Reading the interface between a minibinder and a DUF4369 protein

The starting design was a 94-residue helical minibinder that rested its second and third helices against a DUF4369 domain-containing protein from a termite gut metagenome.

Target sequence: MNFRYILLSMFILLFVSCYKDATISVTNNIGNVSIGSISYGNIYIGYKSLLPGETASEIISDGRDGVKFPMSAQLQFYMISGKNKVFLKSKEIYTLNADQHLKIVIDNNTEVVNPMKTTTEMDLKIMDDDK

Starting binder: EKELIEEIIEDFKEVQELAQKIGQKALGPFMKGLENRFLEVVKKYDDDDDDDDDDDDDDDDDDIDEDDFMEYLEDLREFLKYQIKYLKEAEKEQ

Here is the predicted structure of the unmutated complex.
Amino acid sequence: MNFRYILLSMFILLFVSCYKDATISVTNNIGNVSIGSISYGNIYIGYKSLLPGETASEIISDGRDGVKFPMSAQLQFYMISGKNKVFLKSKEIYTLNADQHLKIVIDNNTEVVNPMKTTTEMDLKIMDDDK
Amino acid sequence: EKELIEEIIEDFKEVQELAQKIGQKALGPFMKGLENRFLEVVKKYDDDDDDDDDDDDDDDDDDIDEDDFMEYLEDLREFLKYQIKYLKEAEKEQ
């Protein structure tokens, strides 16, 4: 009797597929802004804006989240100070492997880009009337 | 007020120069995004000005009143002054 349950238990474990997952942690280390709506690929990381020093983490699973490891994506987020909010992307593309604990720190040295087209940057320089 | 707008333009230039000088790479694009929005808000407010415009569509949207515009400008100036002070303190530590 006990051996039958042991064998059945081992058989059931064989049907429990090993999910591949990974963890992403993002820390805001910029002292004068919040960082919100953080995403990696199509996966949101946390649910609140991060004050300086705060960290958000998310577990990403290939079965639940429809991803394949390894995956690569830029980090996307809003940088926020008071009423001022700007959407940014990391310049770096982060690769996330199965079983990885990827820890990303956004600080003053993190290279980011503004993906929104900005025609006024050039217009502003032209409008500076010093010929 | 026109003087306030000009001060904000100069403060944006100063904050971006300071950020570049001390290598703060994340703040540059942030400040540029804010500057672009500021210029768009100023342009939209000025386009609602009393310029003679008999030929335009019904796009005179009038959504920003003067009190809200001035509050936005005052808040932005205070924010920029704080950032300039912050960056100057950071520069001294180099």

In the binder's second helix, Lys25 and Ala26 made backbone hydrogen bonds to the target loop around Asn108, and Phe30 lay against target Val33, Met79, Ser81 and Val86. In the third, Glu71 and Asp75 formed salt bridges with target Lys83, and Gln83 hydrogen-bonded to target Asn32. All structures and binding effects here were computed, not observed. Each step mutated the best binder so far, called the working design.

The first step put leucine in place of Ala26 and methionine in place of Phe30, and predicted association deteriorated sharply. No reliable pose emerged, so the roles of added bulk at the target's Asn108 loop and the missing aromatic ring could not be separated.

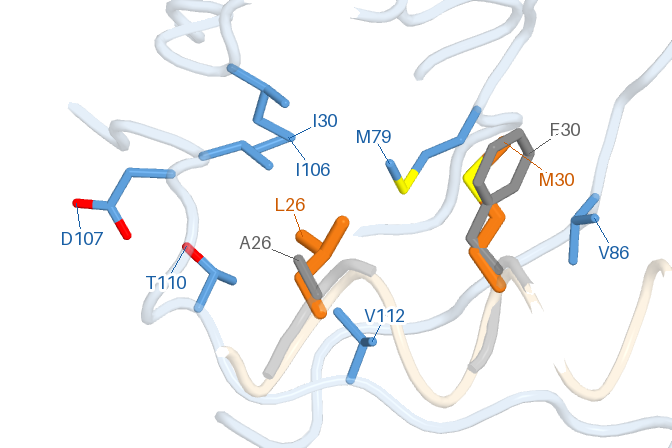
Leu26 and Met30 near target Ile30, Met79 and Val112, with old side chains gray, new ones orange and target residues blue. In every panel, a dashed line is a polar contact in that particular model; the text follows the consensus of the predictions, so the two can differ.

With asparagine in place of both Leu27 and Phe79, the modelled interaction kept its strength. Asn79 replaced packing on target Ser81 with hydrogen bonds to it, but the pose shifted and binder Lys25 lost its salt bridge to target Glu111. Gains and losses may have cancelled, and neither mutation was kept.

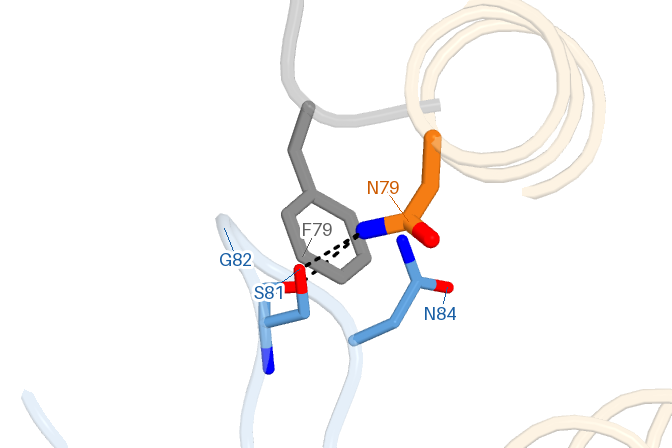
Asn79 beside target Ser81, Gly82 and Asn84.

With serine in place of Ala26 and glutamate in place of Phe30, the binder was predicted to bind far less tightly. Its placement was uncertain, but a charge among the target's hydrophobic side chains would plausibly be costly.

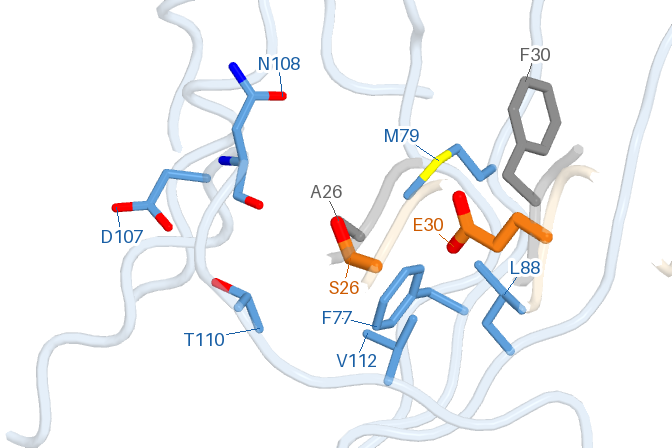
Ser26 and Glu30, overlaid on the earlier pose, near target Met79, Leu88 and Val112.

With lysine in place of Leu27 and phenylalanine in place of Leu39, computed binding was greatly reduced. Leu27 had grazed target Asn32 and Asn108, and Leu39 had rested on target Leu124. Without a dependable pose, the cause stayed open.

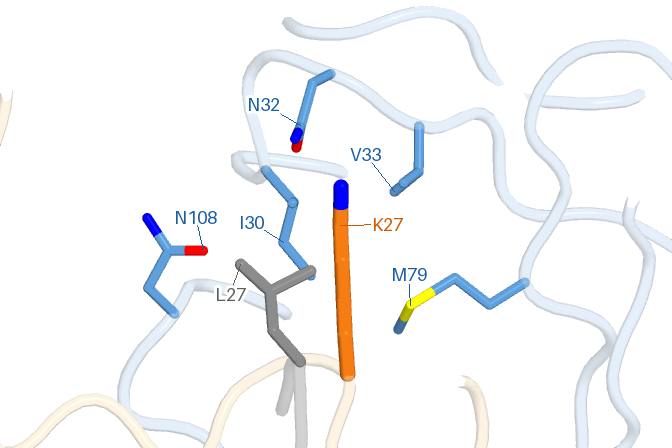
Lys27, overlaid on the earlier pose, near target Ile30, Asn32 and Asn108.

Next came tyrosine in place of Arg37 and glutamine in place of Leu76, by the model's reckoning a much stronger binder. Both old residues had only brushed target Asn84. Tyr37 made no lasting contact, whereas Gln76 hydrogen-bonded to that asparagine, a natural pairing of amides that may explain the gain. Both mutations entered the working design.

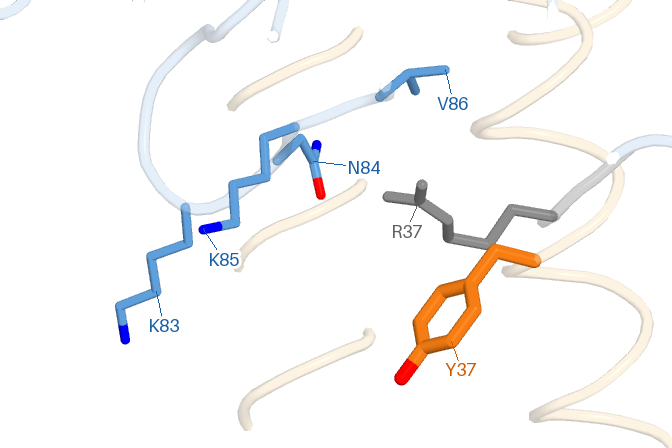
Tyr37 with target Lys83, Asn84 and Val86.

For tryptophan in place of Asp75 and histidine in place of Tyr86, the expected effect on affinity was strongly detrimental. Trp75 packed against target Lys83 but could not replace the salt bridge, and His86 lost the tyrosine's contact with target Asn32. The pose also shifted.

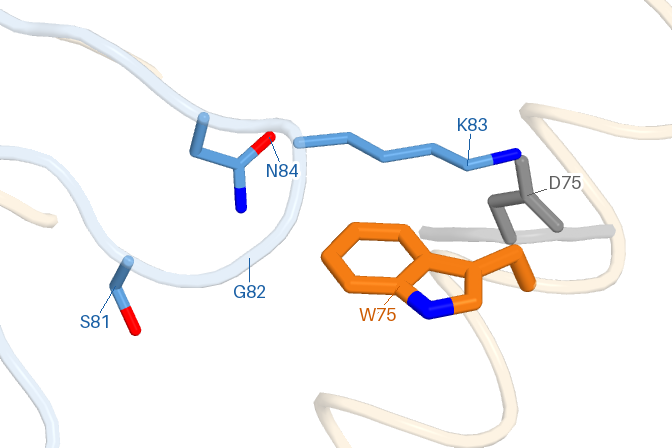
Trp75 beside target Gly82, Lys83 and Asn84.

With leucine in place of Lys13 and asparagine in place of Gln83, predicted association held. Position 13 stayed off the interface, while the shorter Asn83 lost the hydrogen bonds to target Asn32 and Ser81. The contacts did not explain why this cost so little. The working design was unchanged.

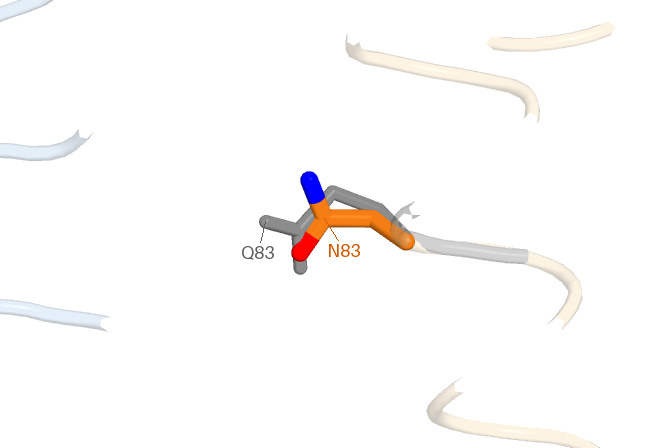
Asn83 in place of Gln83, with no target residue near enough to draw.

With proline in place of Ala26 and tyrosine in place of Asp75, the modelled interaction lost much of its strength and had no trustworthy pose. Proline lacks a backbone hydrogen to donate, and tyrosine lacks the charge to pair with target Lys83, so either could have been responsible.

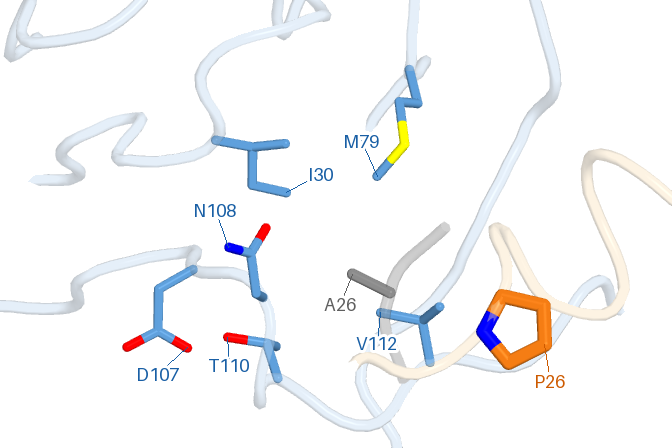
Pro26, overlaid on the earlier pose, near target Met79, Asn108 and Val112.

With glutamate in place of Lys32 and arginine in place of Phe79, the binder appeared in the model to bind less tightly. Position 32 had no steady contact either way. Arg79 packed on target Gly82 instead of Ser81, and binder Asp75 lost its salt bridge to target Lys83, perhaps disturbed by the new positive charge.

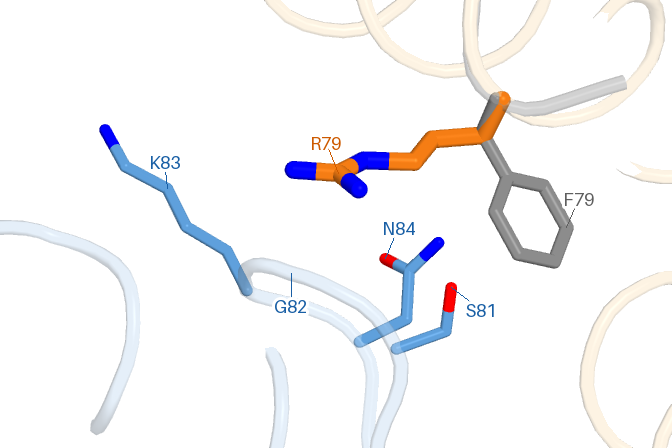
Arg79 near target Ser81, Gly82 and Lys83.

With phenylalanine in place of Asp46 and aspartate in place of Lys85, computed binding was enhanced. Neither old residue had held the target, and the only new contact was a light one between Phe46 and target Ile126, too little to explain the gain. Both mutations were carried forward.

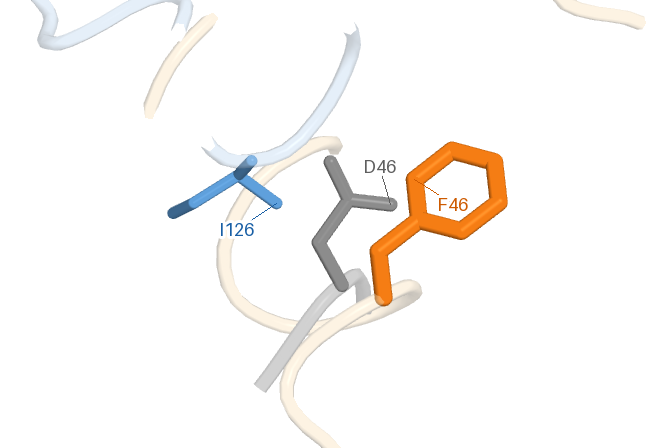
Phe46 near target Ile126.

Tyrosine in place of Leu39 and aspartate in place of Gln83 made, by the model's reckoning, a far weaker binder. Tyr39 left target Met122 for a broader patch including Thr120 and Leu124, while Asp83 gave up the hydrogen bonds to target Asn32 and Ser81. Their loss had been tolerated with Asn83, so the new charge or the bulkier Tyr39 may have mattered more.

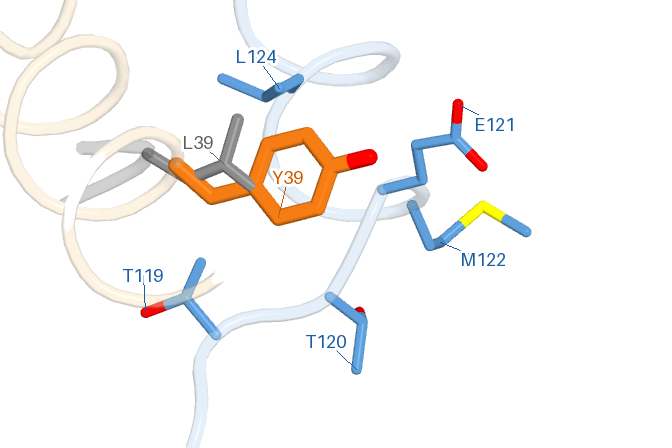
Tyr39 among target Thr120, Glu121, Met122 and Leu124.

For tyrosine in place of both Ile9 and Phe46, no real effect on affinity was expected. Both old residues had scarcely reached the target. Tyr9 hydrogen-bonded to target Glu121 and Tyr46 packed on target Met127 and Lys131, suggesting that extra contacts near the target's C-terminus were worth little. The pair was not adopted.

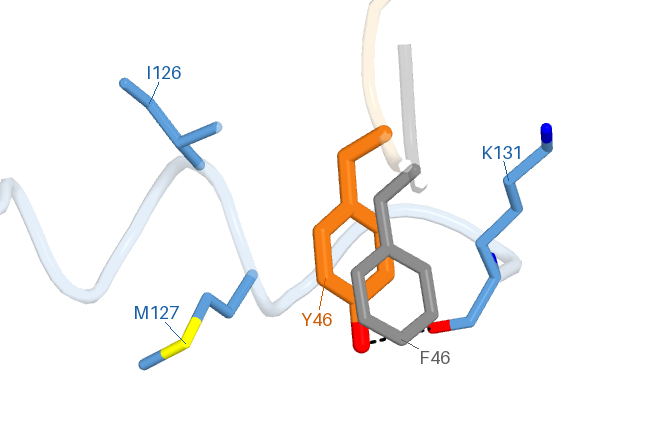
Tyr46 with target Ile126, Met127 and Lys131.

With glutamine in place of Ala26 and valine in place of Leu27, predicted association deteriorated greatly. Gln26 reached target Ile30, Met79 and Val112 but lost alanine's backbone hydrogen bonds, and Val27 loosened the contact with target Asn32. A long polar side chain may have been ill suited to those nonpolar neighbors.

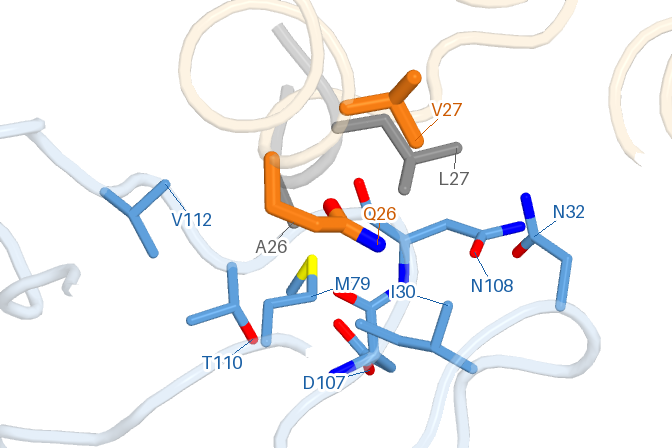
Gln26 and Val27 near target Ile30, Asn32, Met79 and Asn108.

With tyrosine in place of Leu27 and tryptophan in place of Phe79, the modelled interaction lost strength. Tyr27 added a hydrogen bond to target Asn32, as Trp79 did to target Ser81. However, binder Ala26, Phe30 and Glu71 each lost a contact, as though the larger rings had unsettled the existing fit.

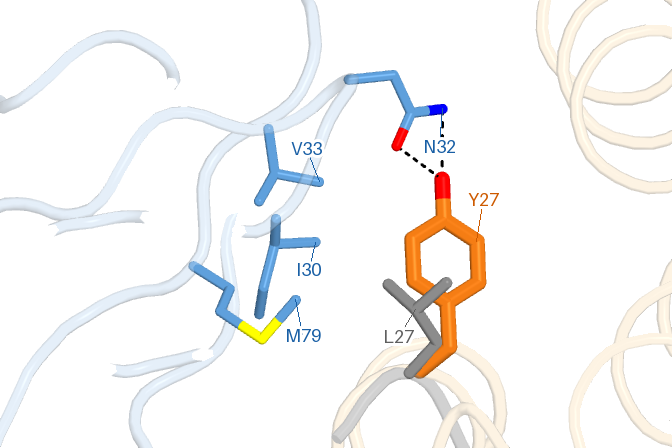
Tyr27 beside target Ile30, Asn32 and Val33.

With tyrosine in place of Lys25 and leucine in place of Phe30, the binder was predicted to bind much less tightly, and could not be placed reliably. The pair removed both the charge facing target Glu111 and the ring lying on target Met79 and Val86.

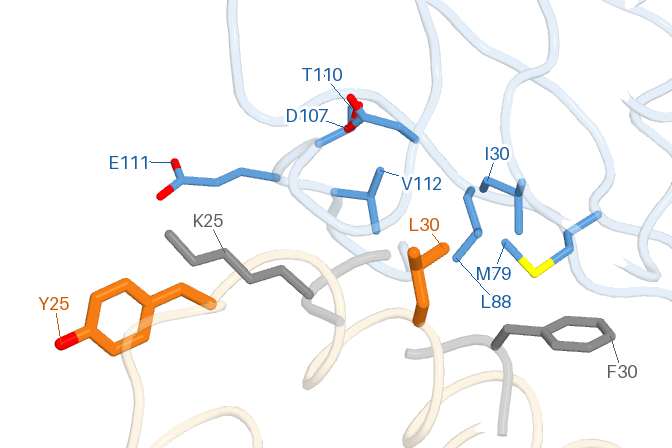
Tyr25 and Leu30 near target Met79, Glu111 and Val112.

With proline in place of Ala26 and valine in place of Leu34, computed binding was enhanced. Pro26 traded backbone hydrogen bonds for packing on target Ile30, Met79, Asp107, Asn108, Thr110 and Val112, while Val34 kept target Asn84 but let go of Val86. Proline's compact nonpolar ring plausibly suited this hollow, and it is often tolerated near the start of a helix. Its earlier setback therefore pointed toward Tyr75, although the accompanying residues differed. Both mutations joined the working design.

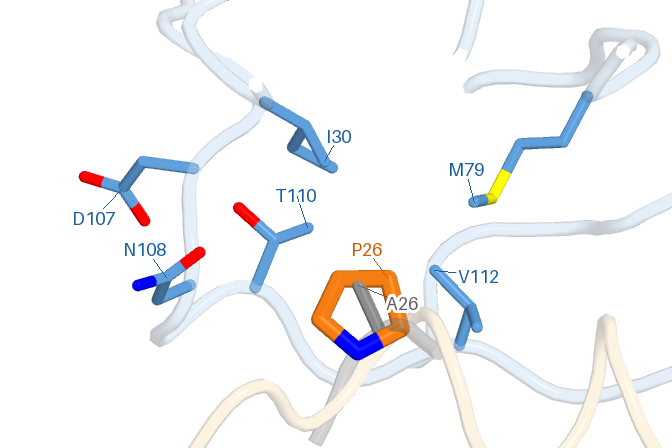
Pro26 among target Ile30, Met79, Asn108 and Val112.

Tyrosine in place of both Phe30 and Asp75 gave, by the model's reckoning, a far weaker binder with no credible pose. The variant added a hydroxyl to a largely hydrophobic contact and again removed the charge facing target Lys83.

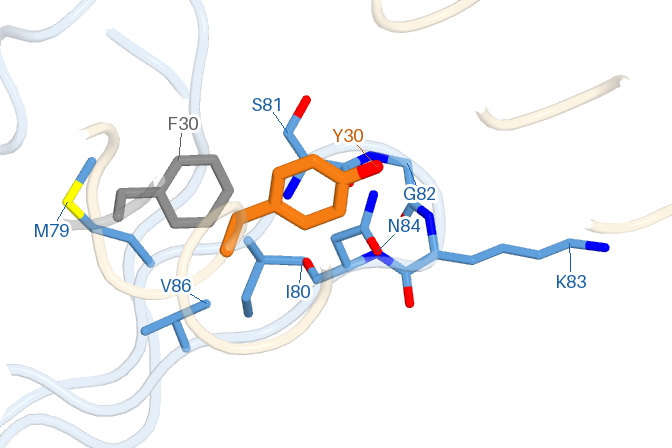
Tyr30, overlaid on the earlier pose, near target Met79, Ser81 and Val86.

The best design overall carried Pro26, Val34, Tyr37, Phe46, Gln76 and Asp85. It was predicted to bind far better than the start, with a confidently modelled interface.

Final binder: EKELIEEIIEDFKEVQELAQKIGQKPLGPFMKGVENYFLEVVKKYFDDDDDDDDDDDDDDDDDIDEDDFMEYLEDQREFLKYQIDYLKEAEKEQ

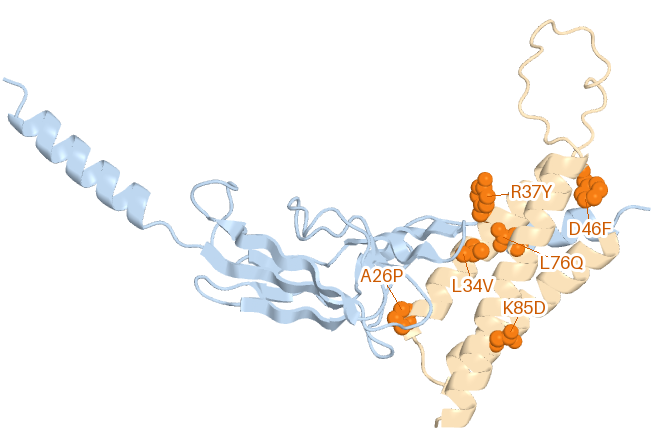
The final complex, with the target pale blue, the binder pale orange and side chains that differ from the start as orange spheres.

Because mutations came in pairs, the lessons about single positions remained inferences. The predictions favored phenylalanine at binder position 30, against target Val33, Met79 and Val86, and aspartate at 75, facing target Lys83. Every variant that replaced either fared much worse. They also favored a compact nonpolar residue at 26, with proline accompanied by Val34, and a lysine at 25 beside target Glu111. Along the third helix they favored neutral amides, with Gln76 facing target Asn84 and Gln83 facing target Asn32 and Ser81, though asparagine was tolerated at 79 and 83.

The predictions argued against aromatic replacements at 39 or 75, long side chains at 26, and new charges at 27, 30, 79 or 83. Overall they favored a close nonpolar fit bordered by matched polar partners, and gave little reward for simply touching more of the target.